Mutating a nanobody against an Hpt domain-containing protein from Lachnospiraceae

Target sequence: MTLQELYEKLGGNYEGILERFGKEERIQRFVLLFLKDDSYDLFLGEFEKQNISEAFRAIHTLKGVCMNLGFEALFAPVNEITEALRREDLQKGEEWKESLVSEYKRHIELIRKYERECHGC

Starting nanobody: QVQLVESGGGLVQAGGSLRLSCAASRSIDDFFFMGWYRQAPGKQRELVADIFLGGLADYADSVKGRFTIARDNAKNTAYLQMNSLKPEDTAVYYCNAHLLDDSPGDLWGQGTQVTVSS

Folding the sequences together gives this model.
């Protein structure tokens, strides 16, 4: 699987990210580092505790990562939860949680598949 | 306009240590990454280390185990701790950053000279 094919399966913006970073090697490095990002796990933990301040910081971080990596499909639920928590609206944030979990798992699984199929990663 | 200012360079004997600083003119929470490149005379600029939003770091193979990159968000500063320095580490070290808000291109500092004598 190529990096472009990965982005097609993710529903991401490959052309935009290529224009931003210029080199596919840099993008590949950033995409693989996403597997090590802890923002998602931090968000879920703090959100379950109803710690709005820390949950907001975690989801806002994840929003920035999604924007910079061109993960548009994952960006959607991340942005909705970010705005909900900015208003301290836990109920609205909870409404988007299932969509976030589904999209995040799909992204991680596809990126791990890409990593296993990539020679020289 | 965003500025990056490096400091902490100098002359050091082989085996010694230096800590480089890169102070940003705005919150480094606004950066997708901050990092260090270096350029020796007659060579191309090469990646030394990056630190990303969330604290993940990546290193060039030639510096792994000797160099450590860190962020101090309260001071809007990235640090490069350089231990066990070698003459091959002699270069101008440049701070590099990329903003989260999709700004075009990389940001670069002016550079700081590191010289390692044998």
């Amino acid at each position: 699987m190529t990096l472009q094919e990965l982005y097609e399966k993710l529903g991401g913006n490959y052309e935009g990210i290529l224009e931003r970073f210029g080199k596919e090697e840099r993008i590949q490095r950033f995409v693989l580092l996403f597997l090590k990002d802890d923002s998602y796990d931090l968000f879920l933990g703090e959100f379950e505790k109803q710690n709005i301040s820390e949950a907001f910081r975690a989801i806002h971080t994840l929003k920035g990562v999604c924007m910079n990596l061109g993960f548009e499909a994952l960006f959607a639920p991340v942005n909705e939860i970010t705005e909900a928590l900015r208003r301290e609206d836990l109920q609205k944030g909870e409404e988007w949680k299932e969509s976030l979990v589904s999209e995040y798992k799909r992204h991680i699984e596809l990126i791990r598949k890409y990593e296993r199929e990539c020679h020289g990663c | 306009q965003v500025q990056l200012v490096e400091s902490g360079g100098g002359l050091v004997q082989a085996g010694g240590s230096l800590r480089l600083s890169c102070a940003a003119s705005r919150s480094i929470d606004d950066f997708f990454f901050m990092g260090w490149y270096r350029q020796a005379p007659g060579k191309q600029r090469e990646l030394v280390a990056d630190i990303f939003l969330g604290g993940l770091a990546d290193y060039a193979d030639s510096v792994k185990g000797r160099f450590t990159i860190a962020r101090d968000n309260a001071k809007n500063t990235a640090y490069l701790q350089m231990n066990s320095l070698k003459p091959e580490d002699t270069a101008v070290y440049y701070c590099n950053a990329h903003l989260l808000d999709d700004s075009p291109g990389d940001l670069w500092g002016q550079g700081t000279q590191v010289t390692v004598s044998s």

The site was largely helical. In the starting design, binder F32, F33, F52 and H98 covered a hydrophobic patch around target F21, F30, L33 and L69. Nearby, binder aspartates formed salt bridges with target R20, R26 and R29, and the CDR3 backbone hydrogen-bonded to target N68. All structures and binding effects described here were predicted by computation, not measured in a laboratory. Residues are numbered sequentially along each chain, without an antibody numbering scheme. Each design was built on the running best and compared with it.

1. L53I and A57T, both in CDR2, ranked higher than the starting design and gave the new running best. L53 had rested against target T61, whereas the β-branched isoleucine only grazed target T61 and V65. Position 57 made no lasting contact before or after, so the contacts did not explain the gain.

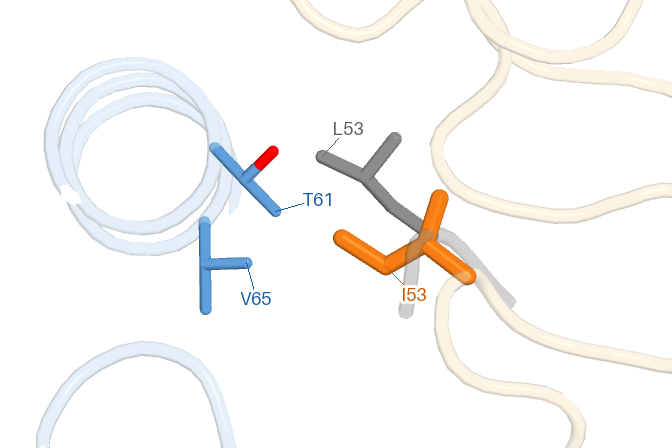
L53I beside target T61 and V65, with the old side chain in gray, the new one in orange and target residues in blue. These views use one predicted model apiece and draw its polar contacts as dashes; a bond that most other predictions lack is treated as absent in the text.

2. F52T and L56A in CDR2, with P104S in CDR3, ranked higher and were carried forward. T52 kept target F30 but gave up L33, which A56 now touched along with target K36. Position 104 stayed off the target. Binder I53 settled against target T61, and binder G54 gained a backbone-to-backbone hydrogen bond with target D38. Smaller side chains may have let CDR2 sit closer.

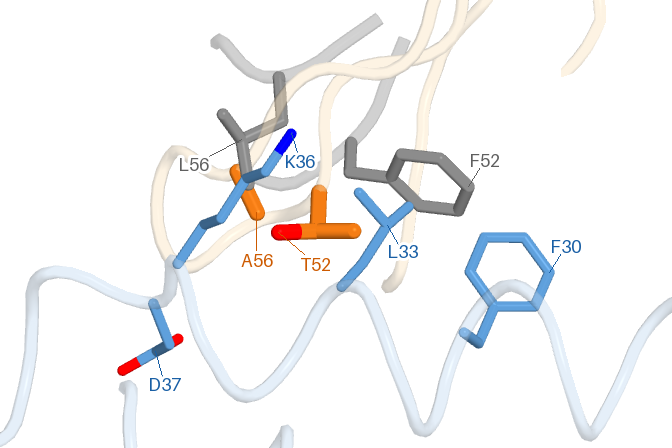
L56A and F52T with target F30, L33, K36 and D37.

3. With G55K in CDR2 and D101G in CDR3, the design ranked higher and became the running best. K55, like the glycine, only brushed target D38. D101 had skimmed target M67, but G101 made a backbone hydrogen bond to target N68, which binder L100 now also leaned on. Glycine's flexibility may have helped the loop fit, although neither mutation was isolated.

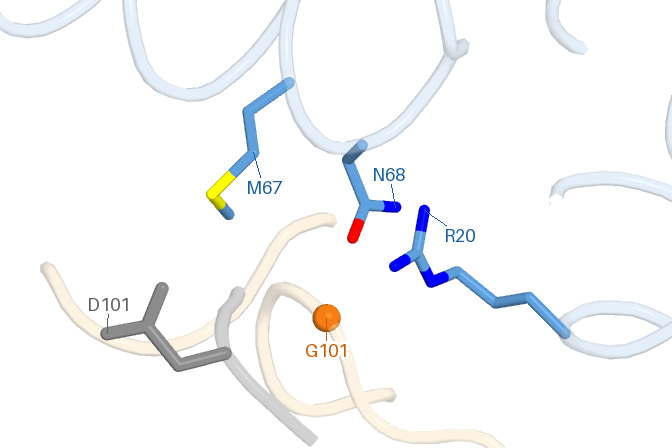
D101G with target R20, M67 and N68.

4. G54R in CDR2 and H98L in CDR3 ranked far lower and were dropped. Arginine replaced glycine's backbone bond to target D38 with a salt bridge. L98 kept histidine's contact with target F21 and added N68. Meanwhile, binder F32 lost its packing against target F21, F30 and N68, which plausibly outweighed the new contacts.

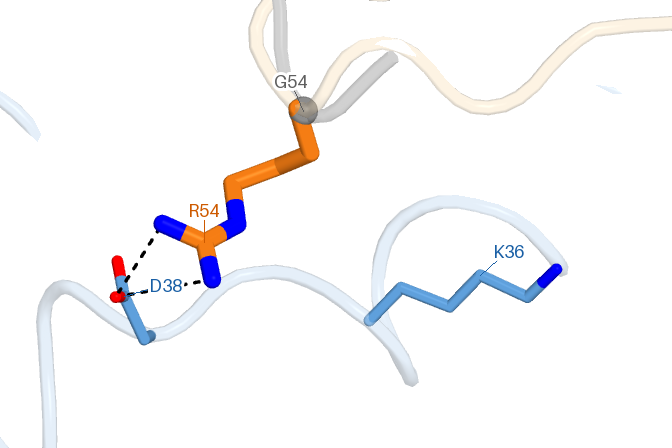
G54R near target K36 and D38, with the old binder laid onto the new pose.

5. A56Q in CDR2 and L100H in CDR3 ranked far lower. A56 had touched target L33 and K36, and L100 had lain across target G64, M67 and N68. The variant could not be placed reliably on the target. Polar side chains may have suited these packing positions poorly, but the responsible mutation remained unknown.

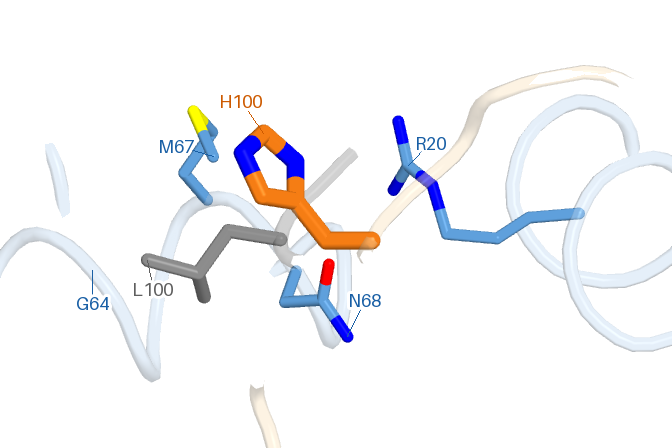
L100H near target R20, G64, M67 and N68, with the variant laid onto the earlier design's pose.

6. The design combining G54H in CDR2 with D106S in CDR3 ranked far lower. H54 hydrogen-bonded to target D37 in place of glycine's bond to D38, and binder I53 and A56 lost hold of target T61 and K36, respectively. Neutral S106 gave up the salt bridge to target R26. Either the disturbed CDR2 or the lost charge pair could have been costly.

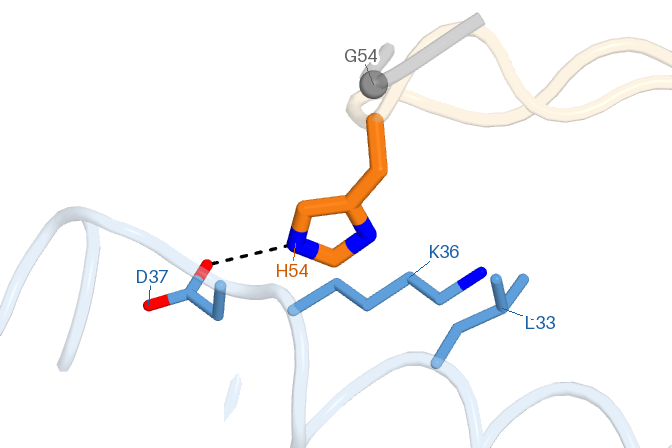
G54H near target L33, K36 and D37, with the old binder laid onto the new pose.

7. F32E in CDR1 and D50W in CDR2 ranked far lower, with no dependable binding arrangement. F32 had nestled among target F21, F30, V65, N68 and L69, a mostly nonpolar setting where burying a carboxylate would be expensive. D50 had made a salt bridge with target R29, which tryptophan could not reproduce. Both mutations were plausible causes.

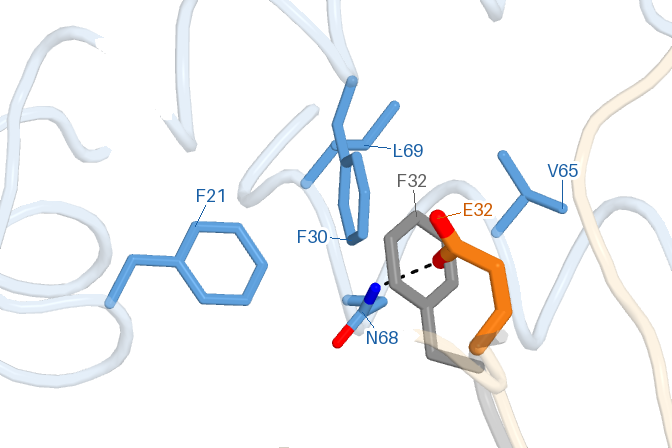
F32E with target F21, F30, V65, N68 and L69.

8. G54R alone ranked far lower. Arginine traded glycine's backbone bond for a salt bridge with target D38 and contact with D37. Elsewhere, binder F32 lost target F21, binder F33 lost target R26, and binder T52 moved from target F30 to L33. In this background, accommodating arginine apparently disturbed packing across the interface.

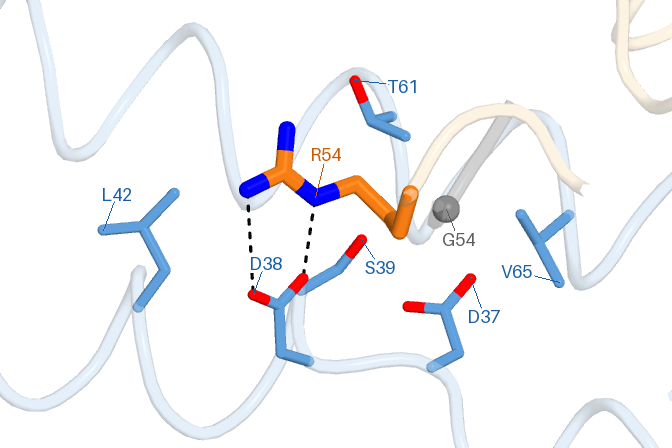
G54R with target D37, D38, S39, L42, T61 and V65.

9. F33A in CDR1 together with G54R ranked higher, and both entered the running best. F33 had touched target R26 and F30, while alanine kept only F30. R54 exchanged glycine's backbone bond for the salt bridge to target D38 and lay against D37 and T61. Binder framework residue Y37 gained a hydrogen bond to target R26, and binder D50 reached target F30. Only F33A separated this design from design 8, so removing the ring reversed the outcome, perhaps by giving the nanobody room to settle with arginine in place.

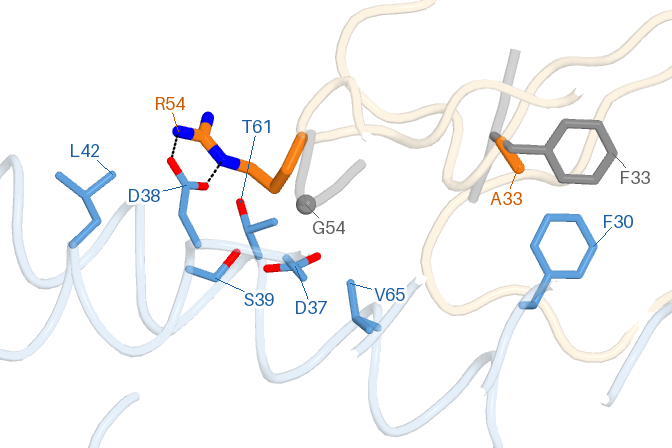
G54R and F33A with target residues including F30, D37, D38 and T61.

10. D58S in CDR2, with G101M and G105Y in CDR3, ranked far lower. S58 retained contact with target L33 but lost the salt bridge to R29. M101 rested on target G64 without glycine's backbone bond to N68. Y105 found no stable partner where glycine had grazed target R20. The lost polar contacts or a stiffer CDR3 could have accounted for the drop.

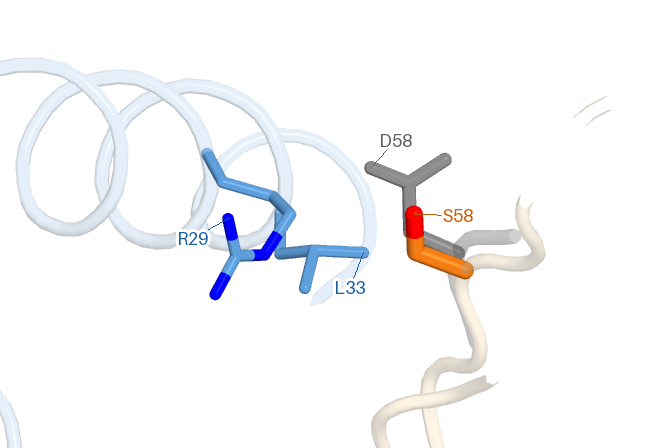
D58S with target R29 and L33.

11. Pairing F32Q with D50W gave a design that ranked far lower. F32 had contacted target F30, V65, N68 and L69, and D50 had also lain against F30. No trustworthy pose emerged for the variant. Glutamine, though uncharged, was probably a poor substitute for an aromatic ring here, but its effect could not be separated from that of D50W.

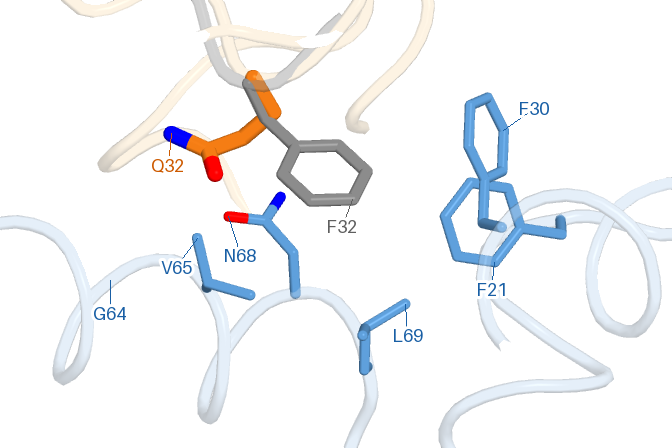
F32Q near target F21, F30, V65, N68 and L69, with the variant laid onto the earlier design's pose.

12. F32M, D50W and G101W, spanning all three CDRs, ranked far lower. M32 kept target F30, N68 and L69 but lost V65, and W50 touched target F30 as aspartate had. W101 spread over target H60, K63, G64 and M67 at the expense of glycine's backbone bond to N68. Binder H98 also lost a hydrogen bond to target R26. Broader packing evidently did not compensate.

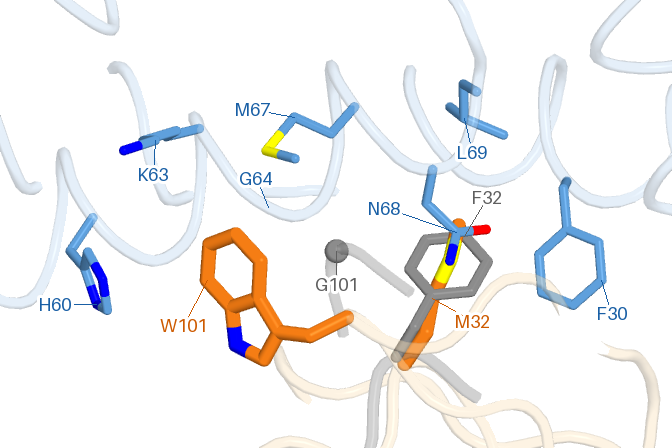
F32M and G101W with target F30, H60, K63, G64, M67, N68 and L69.

13. On its own, R54S ranked far lower. Serine hydrogen-bonded to target D37, but arginine's salt bridge with target D38 and its packing against D37 and T61 disappeared. Binder Y37 also released target R26. With A33 in place, arginine's reach and charge appeared to matter.

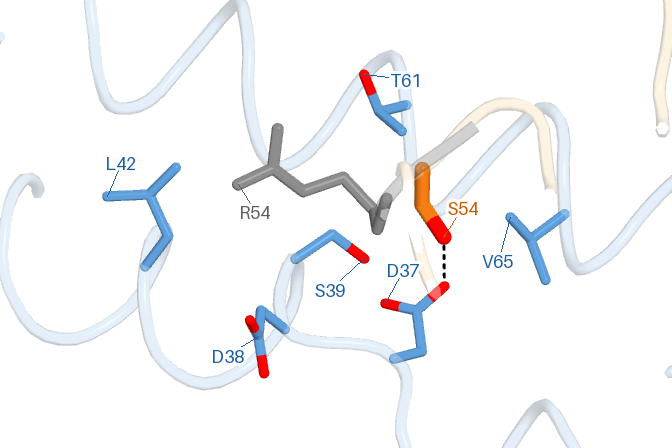
R54S with target D37, D38, S39, L42, T61 and V65.

14. A56T in CDR2 and L99H in CDR3 ranked far lower. A56 had rested against target K36, and the L99 backbone had bonded to target N68. The variant's placement was too uncertain to reveal new contacts, so crowding by threonine or a shift of CDR3 remained only conjectures.

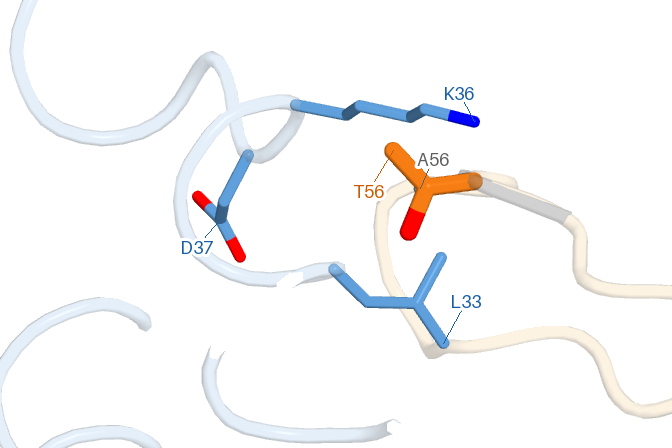
A56T near target L33, K36 and D37, with the variant laid onto the earlier design's pose.

15. With F32N in CDR1 and D102L in CDR3, the design ranked far lower, and the nanobody adopted a different pose. N32 touched target V65 and hydrogen-bonded to N68 but lacked the ring's contacts with F30 and L69. Position 102 went from brushing target R20 and N68 to brushing D38. The rearrangement suggested that F32 had served as a hydrophobic anchor, though D102L may have contributed.

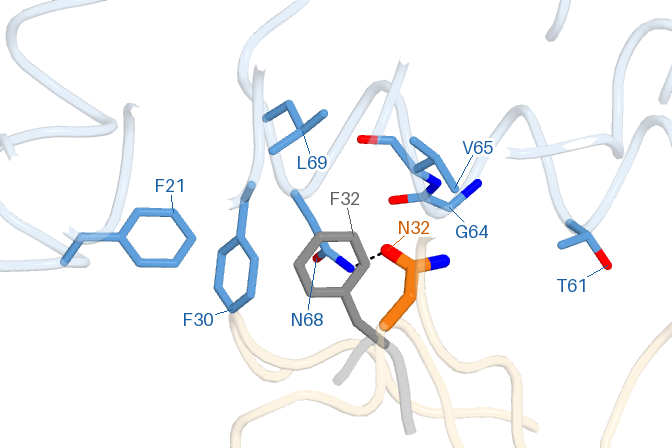
F32N with target residues including F21, F30, V65, N68 and L69.

16. A56S in CDR2 and S103G in CDR3 ranked lower. S56 kept alanine's contact with target K36 and added a hydrogen bond to its backbone, while position 103 only grazed target R20 in either form. These contacts offered no clear reason for the decline.

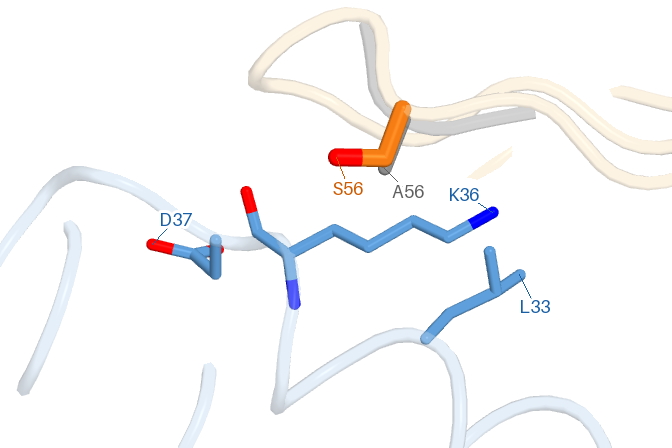
A56S with target L33, K36 and D37.

17. H98L alone ranked higher and joined the running best. Leucine kept histidine's packing against target F21 and F30 while giving up its hydrogen bond to R26. Binder S103 gained contact with target R20, although binder D58 lost its salt bridge to target R29. A nonpolar side chain probably suited the two rings better. In design 4, any such benefit had likely been masked by the pairing of R54 with F33.

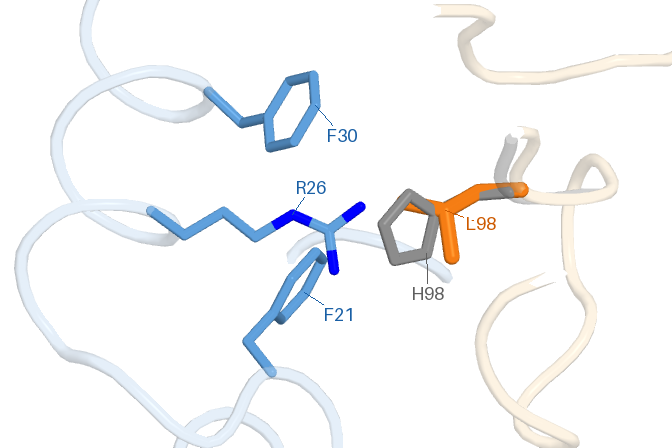
H98L with target F21, R26 and F30.

18. The reversion R54G ranked lower. Glycine recovered its backbone bond with target D38 but forfeited the salt bridge and the contacts with target D37 and T61. As with serine, binder Y37 lost target R26 and binder T52 lost target L33. Arginine thus seemed to support contacts beyond its own once position 33 was small.

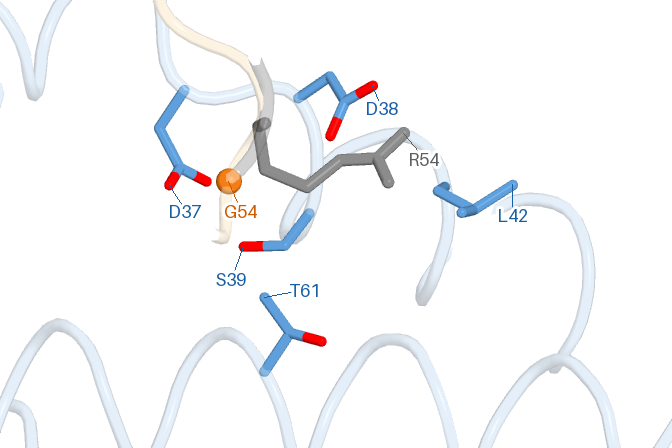
R54G with target D37, D38, S39, L42 and T61.

19. A56R in CDR2 with L100F in CDR3 ranked far lower. R56 stayed against target K36, bonded to its backbone and formed a salt bridge with target D38. F100 kept target G64 but exchanged V65 for N68. Binder L99 and G101 lost their backbone bonds to target N68, suggesting that added bulk had displaced CDR3.

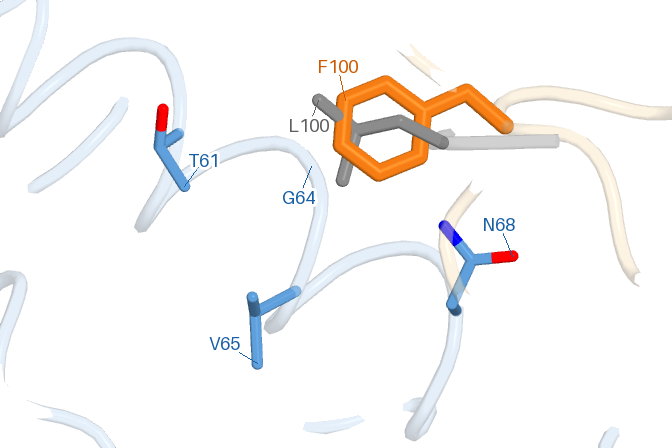
L100F with target T61, G64, V65 and N68.

Design 17 was the best overall. It carried F33A, F52T, L53I, G54R, G55K, L56A, A57T, H98L, D101G and P104S, ranked far higher than the start, and had a confidently predicted interface.

Final nanobody: QVQLVESGGGLVQAGGSLRLSCAASRSIDDFFAMGWYRQAPGKQRELVADITIRKATDYADSVKGRFTIARDNAKNTAYLQMNSLKPEDTAVYYCNALLLGDSSGDLWGQGTQVTVSS

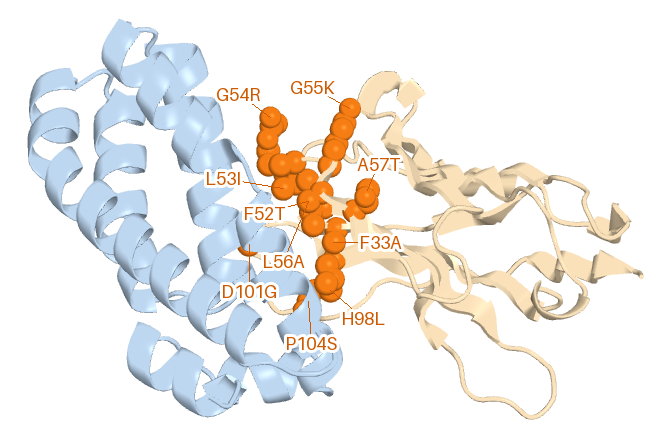
The whole final complex, with the target in pale blue, the binder in pale orange and side chains that differ from the start as orange spheres.

The predictions favored nonpolar cover for the target's hydrophobic patch, with binder F32 against target F30, V65, N68 and L69, and binder L98 against target F21 and F30. In CDR3, they favored L100 over target G64 and V65, flanked by L99 and G101, whose backbones bonded to target N68. Small side chains at binder 33, 52 and 56 accompanied the gains, and arginine at 54, paired with target D38, was favored only alongside A33. The target's arginines were met by acidic and polar partners: binder D50 and Y37 for R29, and binder D106, N96 and Y37 for R26.

The clearest things to avoid were combining binder R54 with F33, and shrinking R54 once A33 was present. The predictions also disfavored designs that replaced binder F32 or L100, enlarged A56 or G101, or removed the aspartates at 50, 58 or 106, although those mutations always came with others.